Side-chain replacements in a nanobody against a DUF3783 protein

Our target is a DUF3783 domain-containing protein from Eubacteriales, possibly a single domain of it: METVLLYQIKGTKTAVLLKPVLLKLGIRVRIVEPEQYLQSIGFLAGNKAFAESPEAYDGAGFDEPMMVMAGFSERKLDLFLTEMRRKKVPPIALKAIVTTQNQAWNSLQLYRELKEEHEKMKSYRK

Our starting binder is this nanobody: QVQLQESGGGLVQAGGSLRLSCAASGRVSKLYGPGWYRQAPGKERELVATISLIGSTNYADSVRGRFTIARDNAKNTVYLQMNSLNPEDTAVYYCNAQVITGFAVSDYDYWGQGTQVTVSS

In silico complex, binder last:
Amino acid sequence: METVLLYQIKGTKTAVLLKPVLLKLGIRVRIVEPEQYLQSIGFLAGNKAFAESPEAYDGAGFDEPMMVMAGFSERKLDLFLTEMRRKKVPPIALKAIVTTQNQAWNSLQLYRELKEEHEKMKSYRK
Amino acid sequence: QVQLQESGGGLVQAGGSLRLSCAASGRVSKLYGPGWYRQAPGKERELVATISLIGSTNYADSVRGRFTIARDNAKNTVYLQMNSLNPEDTAVYYCNAQVITGFAVSDYDYWGQGTQVTVSS
Repeated sequence: METVLLYQIKGTKTAVLLKPVLLKLGIRVRIVEPEQYLQSIGFLAGNKAFAESPEAYDGAGFDEPMMVMAGFSERKLDLFLTEMRRKKVPPIALKAIVTTQNQAWNSLQLYRELKEEHEKMKSYRK
Repeated sequence: QVQLQESGGGLVQAGGSLRLSCAASGRVSKLYGPGWYRQAPGKERELVATISLIGSTNYADSVRGRFTIARDNAKNTVYLQMNSLNPEDTAVYYCNAQVITGFAVSDYDYWGQGTQVTVSS
């Protein structure tokens, strides 16, 4: 069950262009609202081994798009990334694959770790 | 830092062969969507070939049957074997890919600097 968690994407060109790609490939979509940012990634992705946290997040959060890909086989991930390129979906800077380890993180932890890794990748050009 | 570096270009007579390599260096776990593109003077860059992580290939019609794309995932390297070359294949050849480092998937298309292929008649 391939699922994409989307953050801070509402009203963007990316949201408009991504929708047909997700539909074509039969990928589930969940829009993650800020009050859910303290939930584990595993819970948000529908992994029943992860319990819902009772605490709602009421802080500032983050203000840039993020996409988290759960339950993807290597084949499906390859198809998805290729189709995004073919359809000229604007780049989403912060993209992550769910792993056994990061399922236990909440969205704020994932954002922080992913942002750090993204900055390391950018240094190729600088 | 992630870098893509092409090699294997050069001058070759029509009917000849060349093998291009594109090696990724830096913090790379996997390459996704790697491919070869080419650009002749005065023309737009065009797709030549792609290969998926699982080995599925796609080729431009102009090179089908003459060019073969391959990948070595252990070395994060993509190859383009070019046979039966003709002068219309003359171009700068670029490799392109997205990368995965750990759990992060790049949003950038990484491009190499290009390698010149010149086919003389």

Both chains are numbered sequentially, without an antibody numbering scheme. At the site, the nanobody's CDR1 and CDR2 loops meet a target helix carrying E74, D78, L81 and R85. CDR3 runs along the target strand from K95 to I97 and reaches a second helix, bearing E117 and M121. Nothing here is measured; every structure and outcome is a prediction. We compare each trial with the best design so far, the reference.

Trial 1 is S52T, at a CDR2 serine that hydrogen-bonds to target D78. The replacement is predicted to be neutral, so the reference stays. Threonine only grazes D78, suggesting that the serine's bond is worth little.

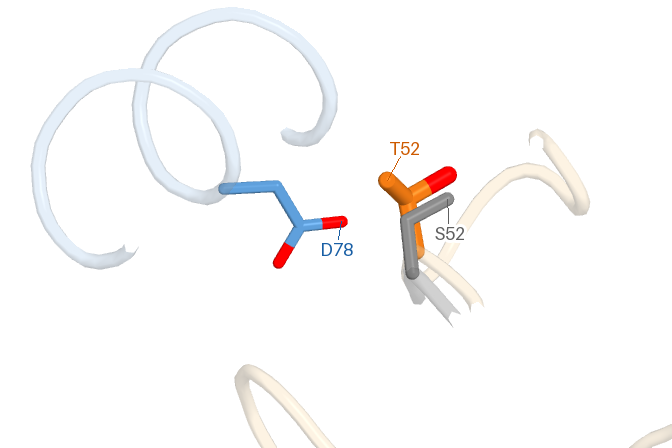
S52T beside target D78, with the old side chain gray, the new one orange and the target blue. The close-ups each come from a single predicted structure, whose polar contacts are dashed; the discussion ignores those that don't recur across predictions.

Trial 2 is R27I/L53K/S106Q/Y110F. Binder R27 forms a salt bridge with target E117, L53 lies against target E74 and D78, and S106 and Y110 both meet target M121. The variant scores below the reference and is dropped. K53 gains a salt bridge to E74, but I27 cannot pair with E117, and F110 lacks the hydroxyl that bonded to the M121 backbone. Those losses may outweigh the gain.

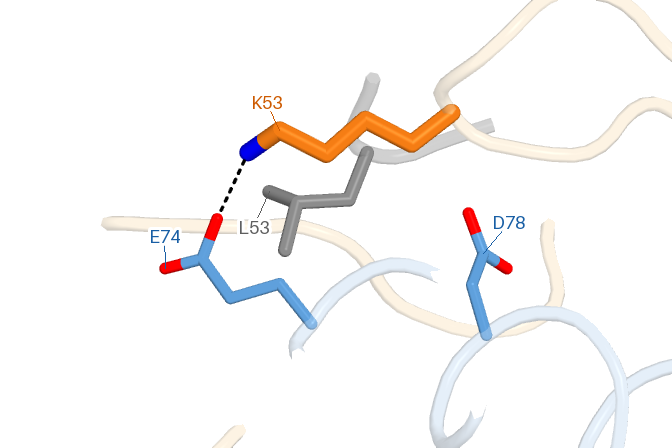
L53K with target E74 and D78.

Trial 3 is G33W/Q98D/F103R/D109A. Binder G33 and D109 make polar contacts with target R85, which Q98 brushes, while F103 sits among target W105, L110, E113 and L114. Predicted binding is greatly reduced, and the nanobody can no longer be placed reliably. A charge in the phenylalanine's largely hydrophobic pocket is a plausible cause, though losing the D109 salt bridge could also matter.

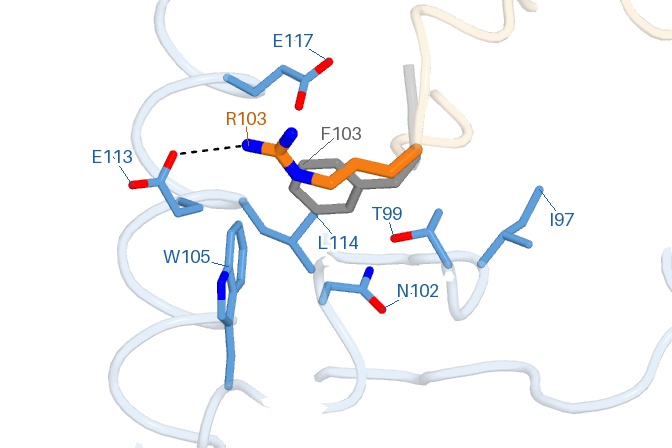
F103R among target residues including I97, W105, E113 and L114.

Trial 4, A104N, changes a CDR3 alanine resting on target E117. Predicted binding is essentially unchanged, and we keep alanine. Asparagine also reaches target L114, but neighboring binder residues lose touch with target A96 and A93, perhaps an even exchange.

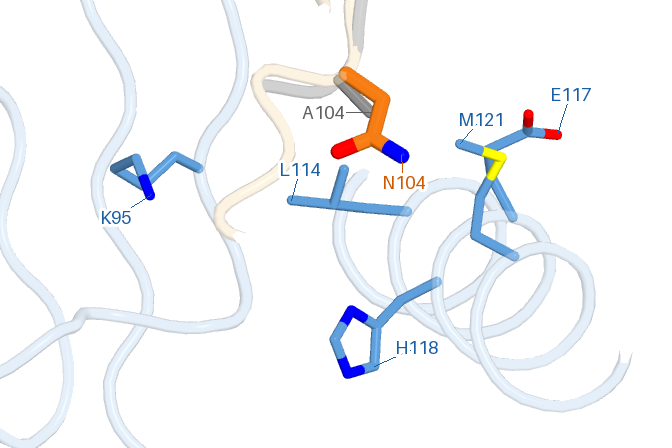
A104N near target L114, E117 and H118.

In trial 5, S52M/L53M/N96M, the first two binder residues start out against target D78, while N96 has no regular partner. The set is predicted to be neutral and is not kept. M52 trades the hydrogen bond for packing against target D78 and L79, and M53 preserves the leucine's contacts. This surface seems to accept flexible, nonpolar side chains.

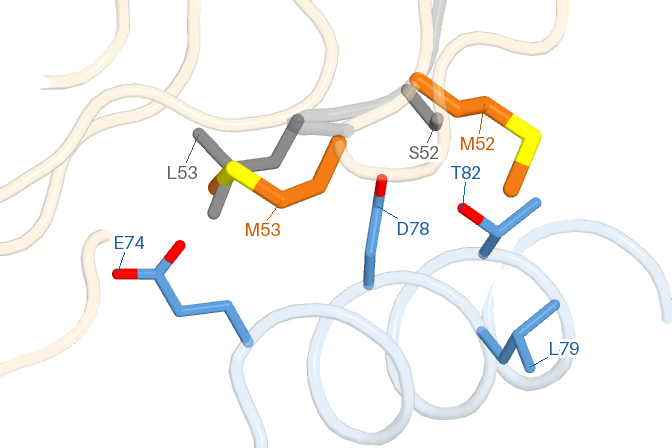
S52M/L53M with target E74, D78, L79 and T82.

Trial 6 is Y32F/S52P/D109F. Binder Y32 leans on target L77 and L81, S52 bonds to target D78, and D109 pairs with target R85. The variant scores level with the reference, which stays. F32 retains the packing, P52 leaves D78, and F109 lies against R85. An aromatic ring can sit favorably on arginine, which may compensate for the missing salt bridge.

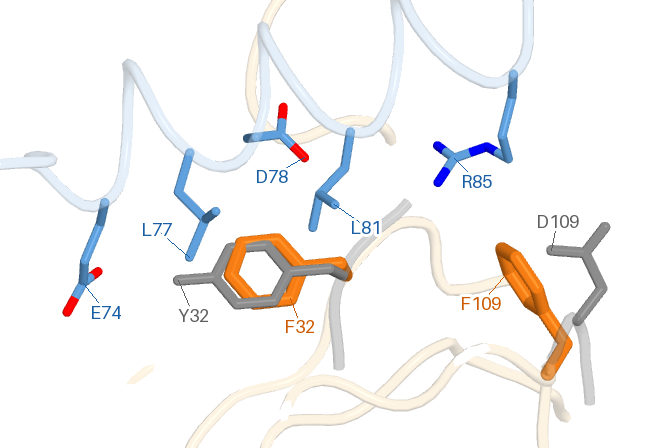
Y32F/D109F along target L77, D78, L81 and R85.

Trial 7, Y108D, removes a CDR3 ring that lies against target H118 and K122. This design is predicted to bind better and becomes the reference. The aspartate has no persistent target partner in this model, so the contacts do not explain the gain.

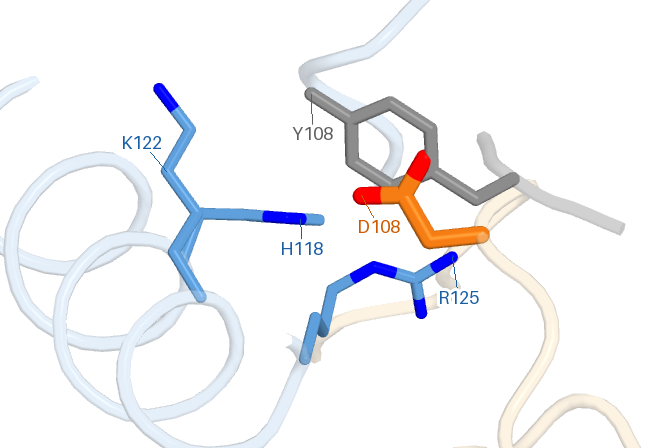
Y108D near target H118, K122 and R125.

Trial 8 is P34G/S52R/T101V. Binder P34 makes no lasting target contact, S52 bonds to target D78, and T101 bonds to target E117 while touching M121. Together they are predicted to improve binding, and all three carry forward. R52 forms a salt bridge with D78, and V101 rests on E117 and M121, although some CDR3 contacts with target R85 and I97 disappear. Since uncharged replacements at 52 came with no gain, charge pairing is an attractive explanation, but it is not tested alone.

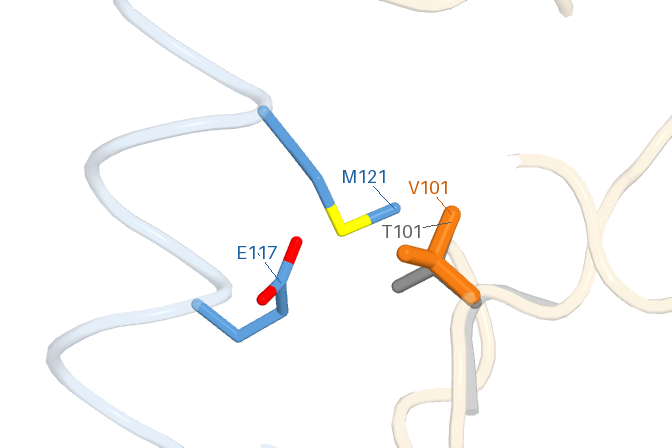
T101V with target E117 and M121.

Trial 9, L31I, alters a CDR1 residue with no consistent target contact. It is predicted to be neutral, and leucine stays. Isoleucine finds no partner either, which probably explains the indifference.

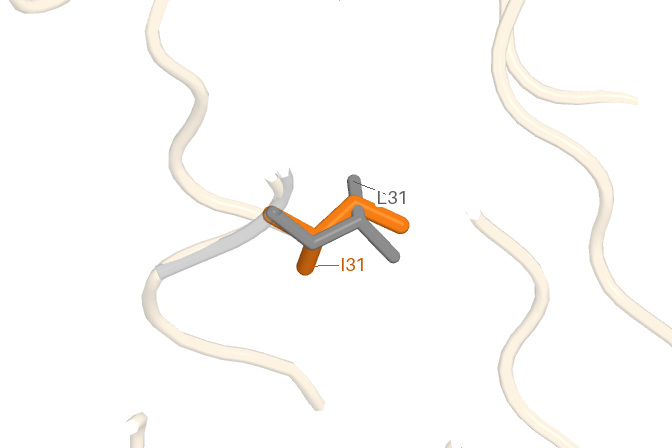
L31I, with no target residue near enough to show.

Trial 10 is L53K/G102R/D107L. Binder L53 covers target E74 and D78, G102 skims target I97, and D107 lightly meets the target's P91 to A93 loop and K95. The variant scores far below the reference. Yet R102 forms salt bridges with target E113 and E117, and L107 reaches target L81 and K95. Meanwhile, K53 nearly loses its helix, and binder F103 loses target A96. Disturbed packing may be responsible; new salt bridges alone do not guarantee a better design.

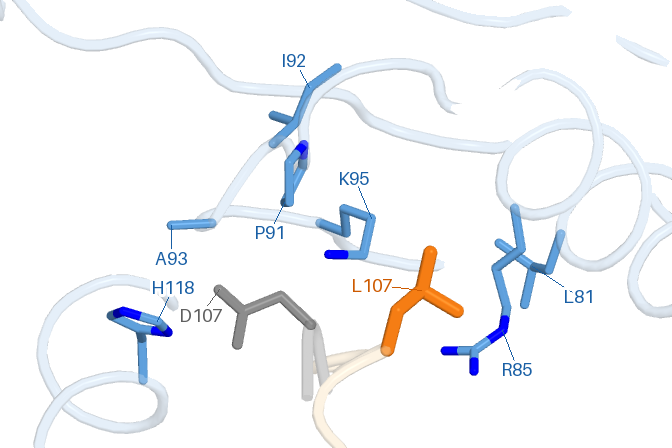
D107L amid target L81, R85, P91 to A93, and K95.

Trial 11, Y32S, takes away the CDR1 ring that touches target L81. Predicted binding is about the same, so the reference holds. Serine no longer reaches the target, while a few contacts elsewhere come and go. The ring appears dispensable.

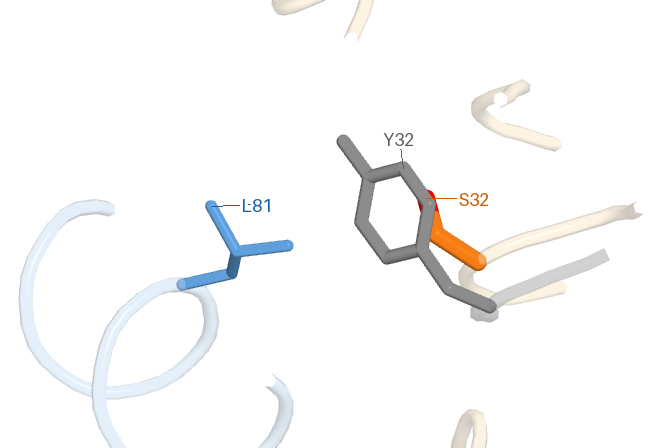
Y32S beside target L81.

Trial 12 is Y32I/F103L/V105E/D107F. Binder Y32 touches target L81, F103 fills its pocket, V105 sits on target M69 and K95, and D107 skims the nearby target loop. The backbones of F103 and V105 also pair with the target strand, at I97 and K95. These replacements are predicted to be strongly deleterious. The pose shifts: L103 keeps only target W105, E105 pairs with I97 instead, and F107 takes over the valine's former partners. A smaller anchor and a charge at a nonpolar site may push CDR3 out of register.

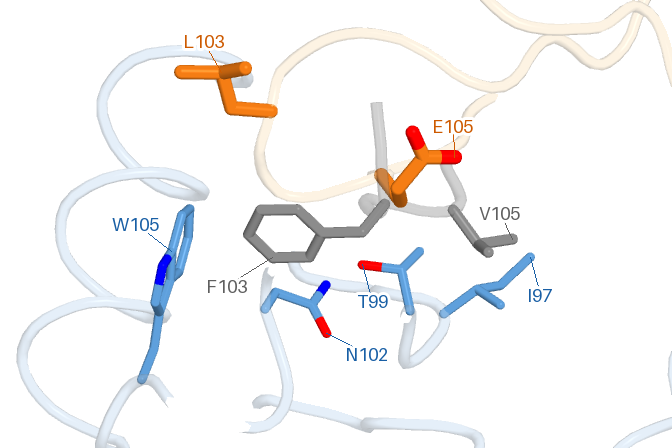
F103L/V105E with target I97, T99, N102 and W105, the old binder overlaid on the new pose.

Trial 13 is R27K/A104R/V105Q/Y110E. Binder R27 and A104 contact target E117, V105 contacts target M69 and K95, and Y110 now rests on target R125. The design is predicted to bind far worse. There is no dependable pose to inspect, but a polar residue at 105 and a bulky arginine next door could both disrupt the strand pairing.

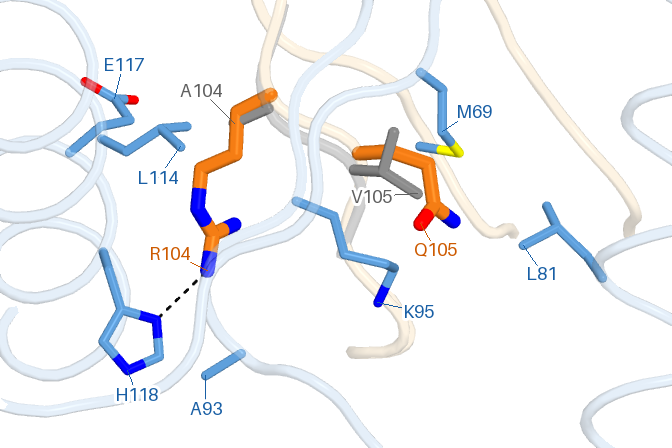
A104R/V105Q near target M69, L81, K95, L114 and E117.

Trial 14 is S29D/Y32L/G33L/D108I. In the current reference, binder S29 and G33 have no stable target contacts, Y32 meets target L81, and D108 has acquired a salt bridge to target R125. The set is predicted to be beneficial and gives us a new reference. L32 keeps L81, I108 spreads across target M121, K122 and R125, and binder R52 adds a hydrogen bond to target T82. Isoleucine plausibly suits the methionine and the aliphatic stems of lysine and arginine, although the CDR1 replacements may share the credit.

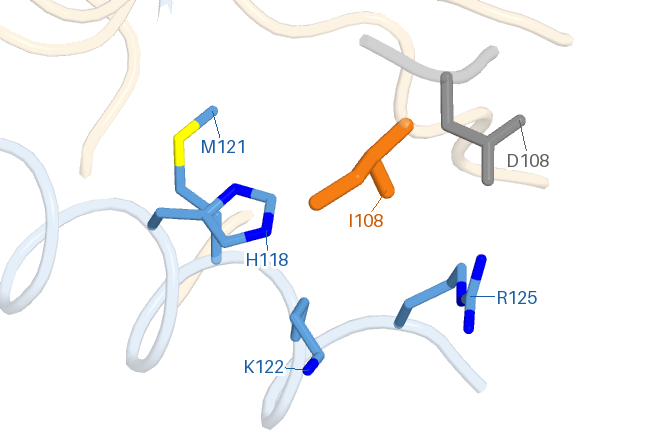
D108I with target H118, M121, K122 and R125.

Trial 15 is R27H/L32M/L53K/V105R. Binder R27 pairs with target E117, L32 and L53 lie along the first helix, and V105 nestles against target M69, L81 and K95. Predicted binding is sharply reduced, and no trustworthy pose emerges. An arginine in the valine's small space, beside positively charged K95, is one suspect; removing R27 is another.

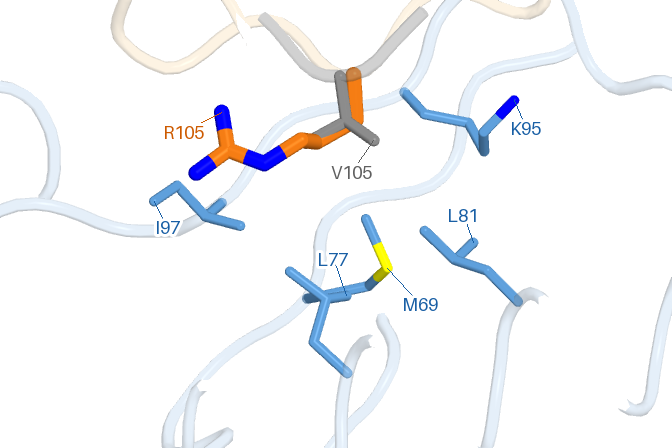
V105R among target M69, L77, L81, K95 and I97.

Trial 16 is I54V/V105T/I108R. Binder I54 touches target R75 and D78, V105 occupies that same niche, and I108 lies across target M121, K122 and R125. The combination is predicted to impair binding severely, and the reference stands. V54 keeps its contacts, but T105 loses M69 and L81, while R108 leaves M121 and K122 and sits close to R125. Lost hydrophobic packing and repulsion between the two arginines may both contribute.

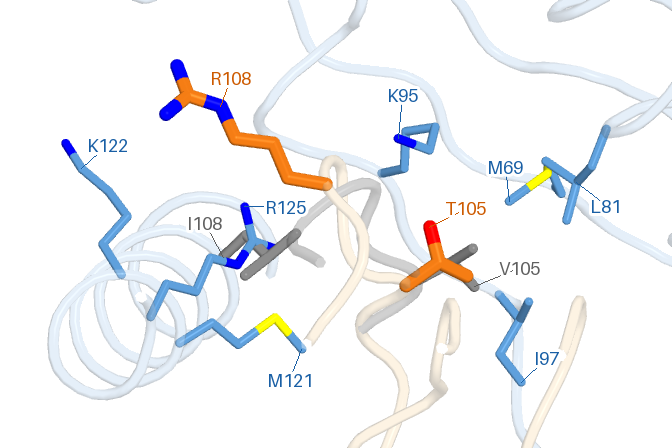
V105T/I108R with target M69, L81, K95, M121, K122 and R125.

The best design is therefore that of trial 14, carrying S29D/Y32L/G33L/P34G/S52R/T101V/Y108I. Its interface is modelled with confidence, and it is predicted to bind far better than the start: QVQLQESGGGLVQAGGSLRLSCAASGRVDKLLLGGWYRQAPGKERELVATIRLIGSTNYADSVRGRFTIARDNAKNTVYLQMNSLNPEDTAVYYCNAQVIVGFAVSDIDYWGQGTQVTVSS

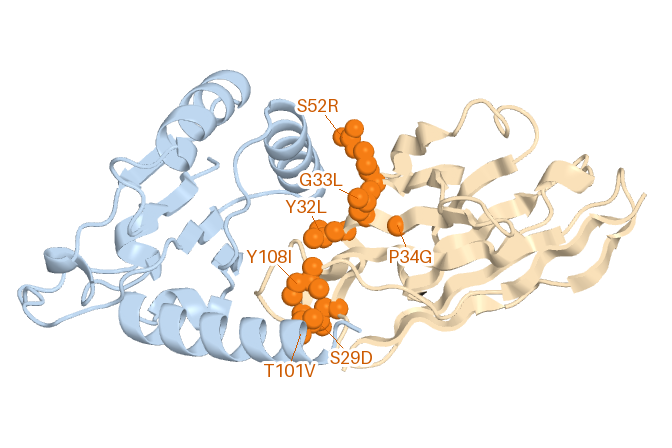
The final complex, with the target pale blue, the binder pale orange and the side chains that differ from the start as orange spheres.

So what does this target want? The predictions favor a CDR3 paired with the target strand, with an aromatic ring at binder position 103 and a small hydrophobic side chain at 105. Every variant altering either fares far worse, though always alongside other replacements. They also favor designs with aliphatic residues at binder positions 101 and 108, against target M121, and arginines at 27 and 52, facing target E117 and D78. Binder position 32 is more forgiving, and 31 and 104 each tolerate a modest change.

The predictions argue against polar or charged residues at binder position 105, a charged or smaller residue at 103, and a positive charge at 108. Lysine at binder position 53 also deserves caution, since it appears only in combinations that score below their reference.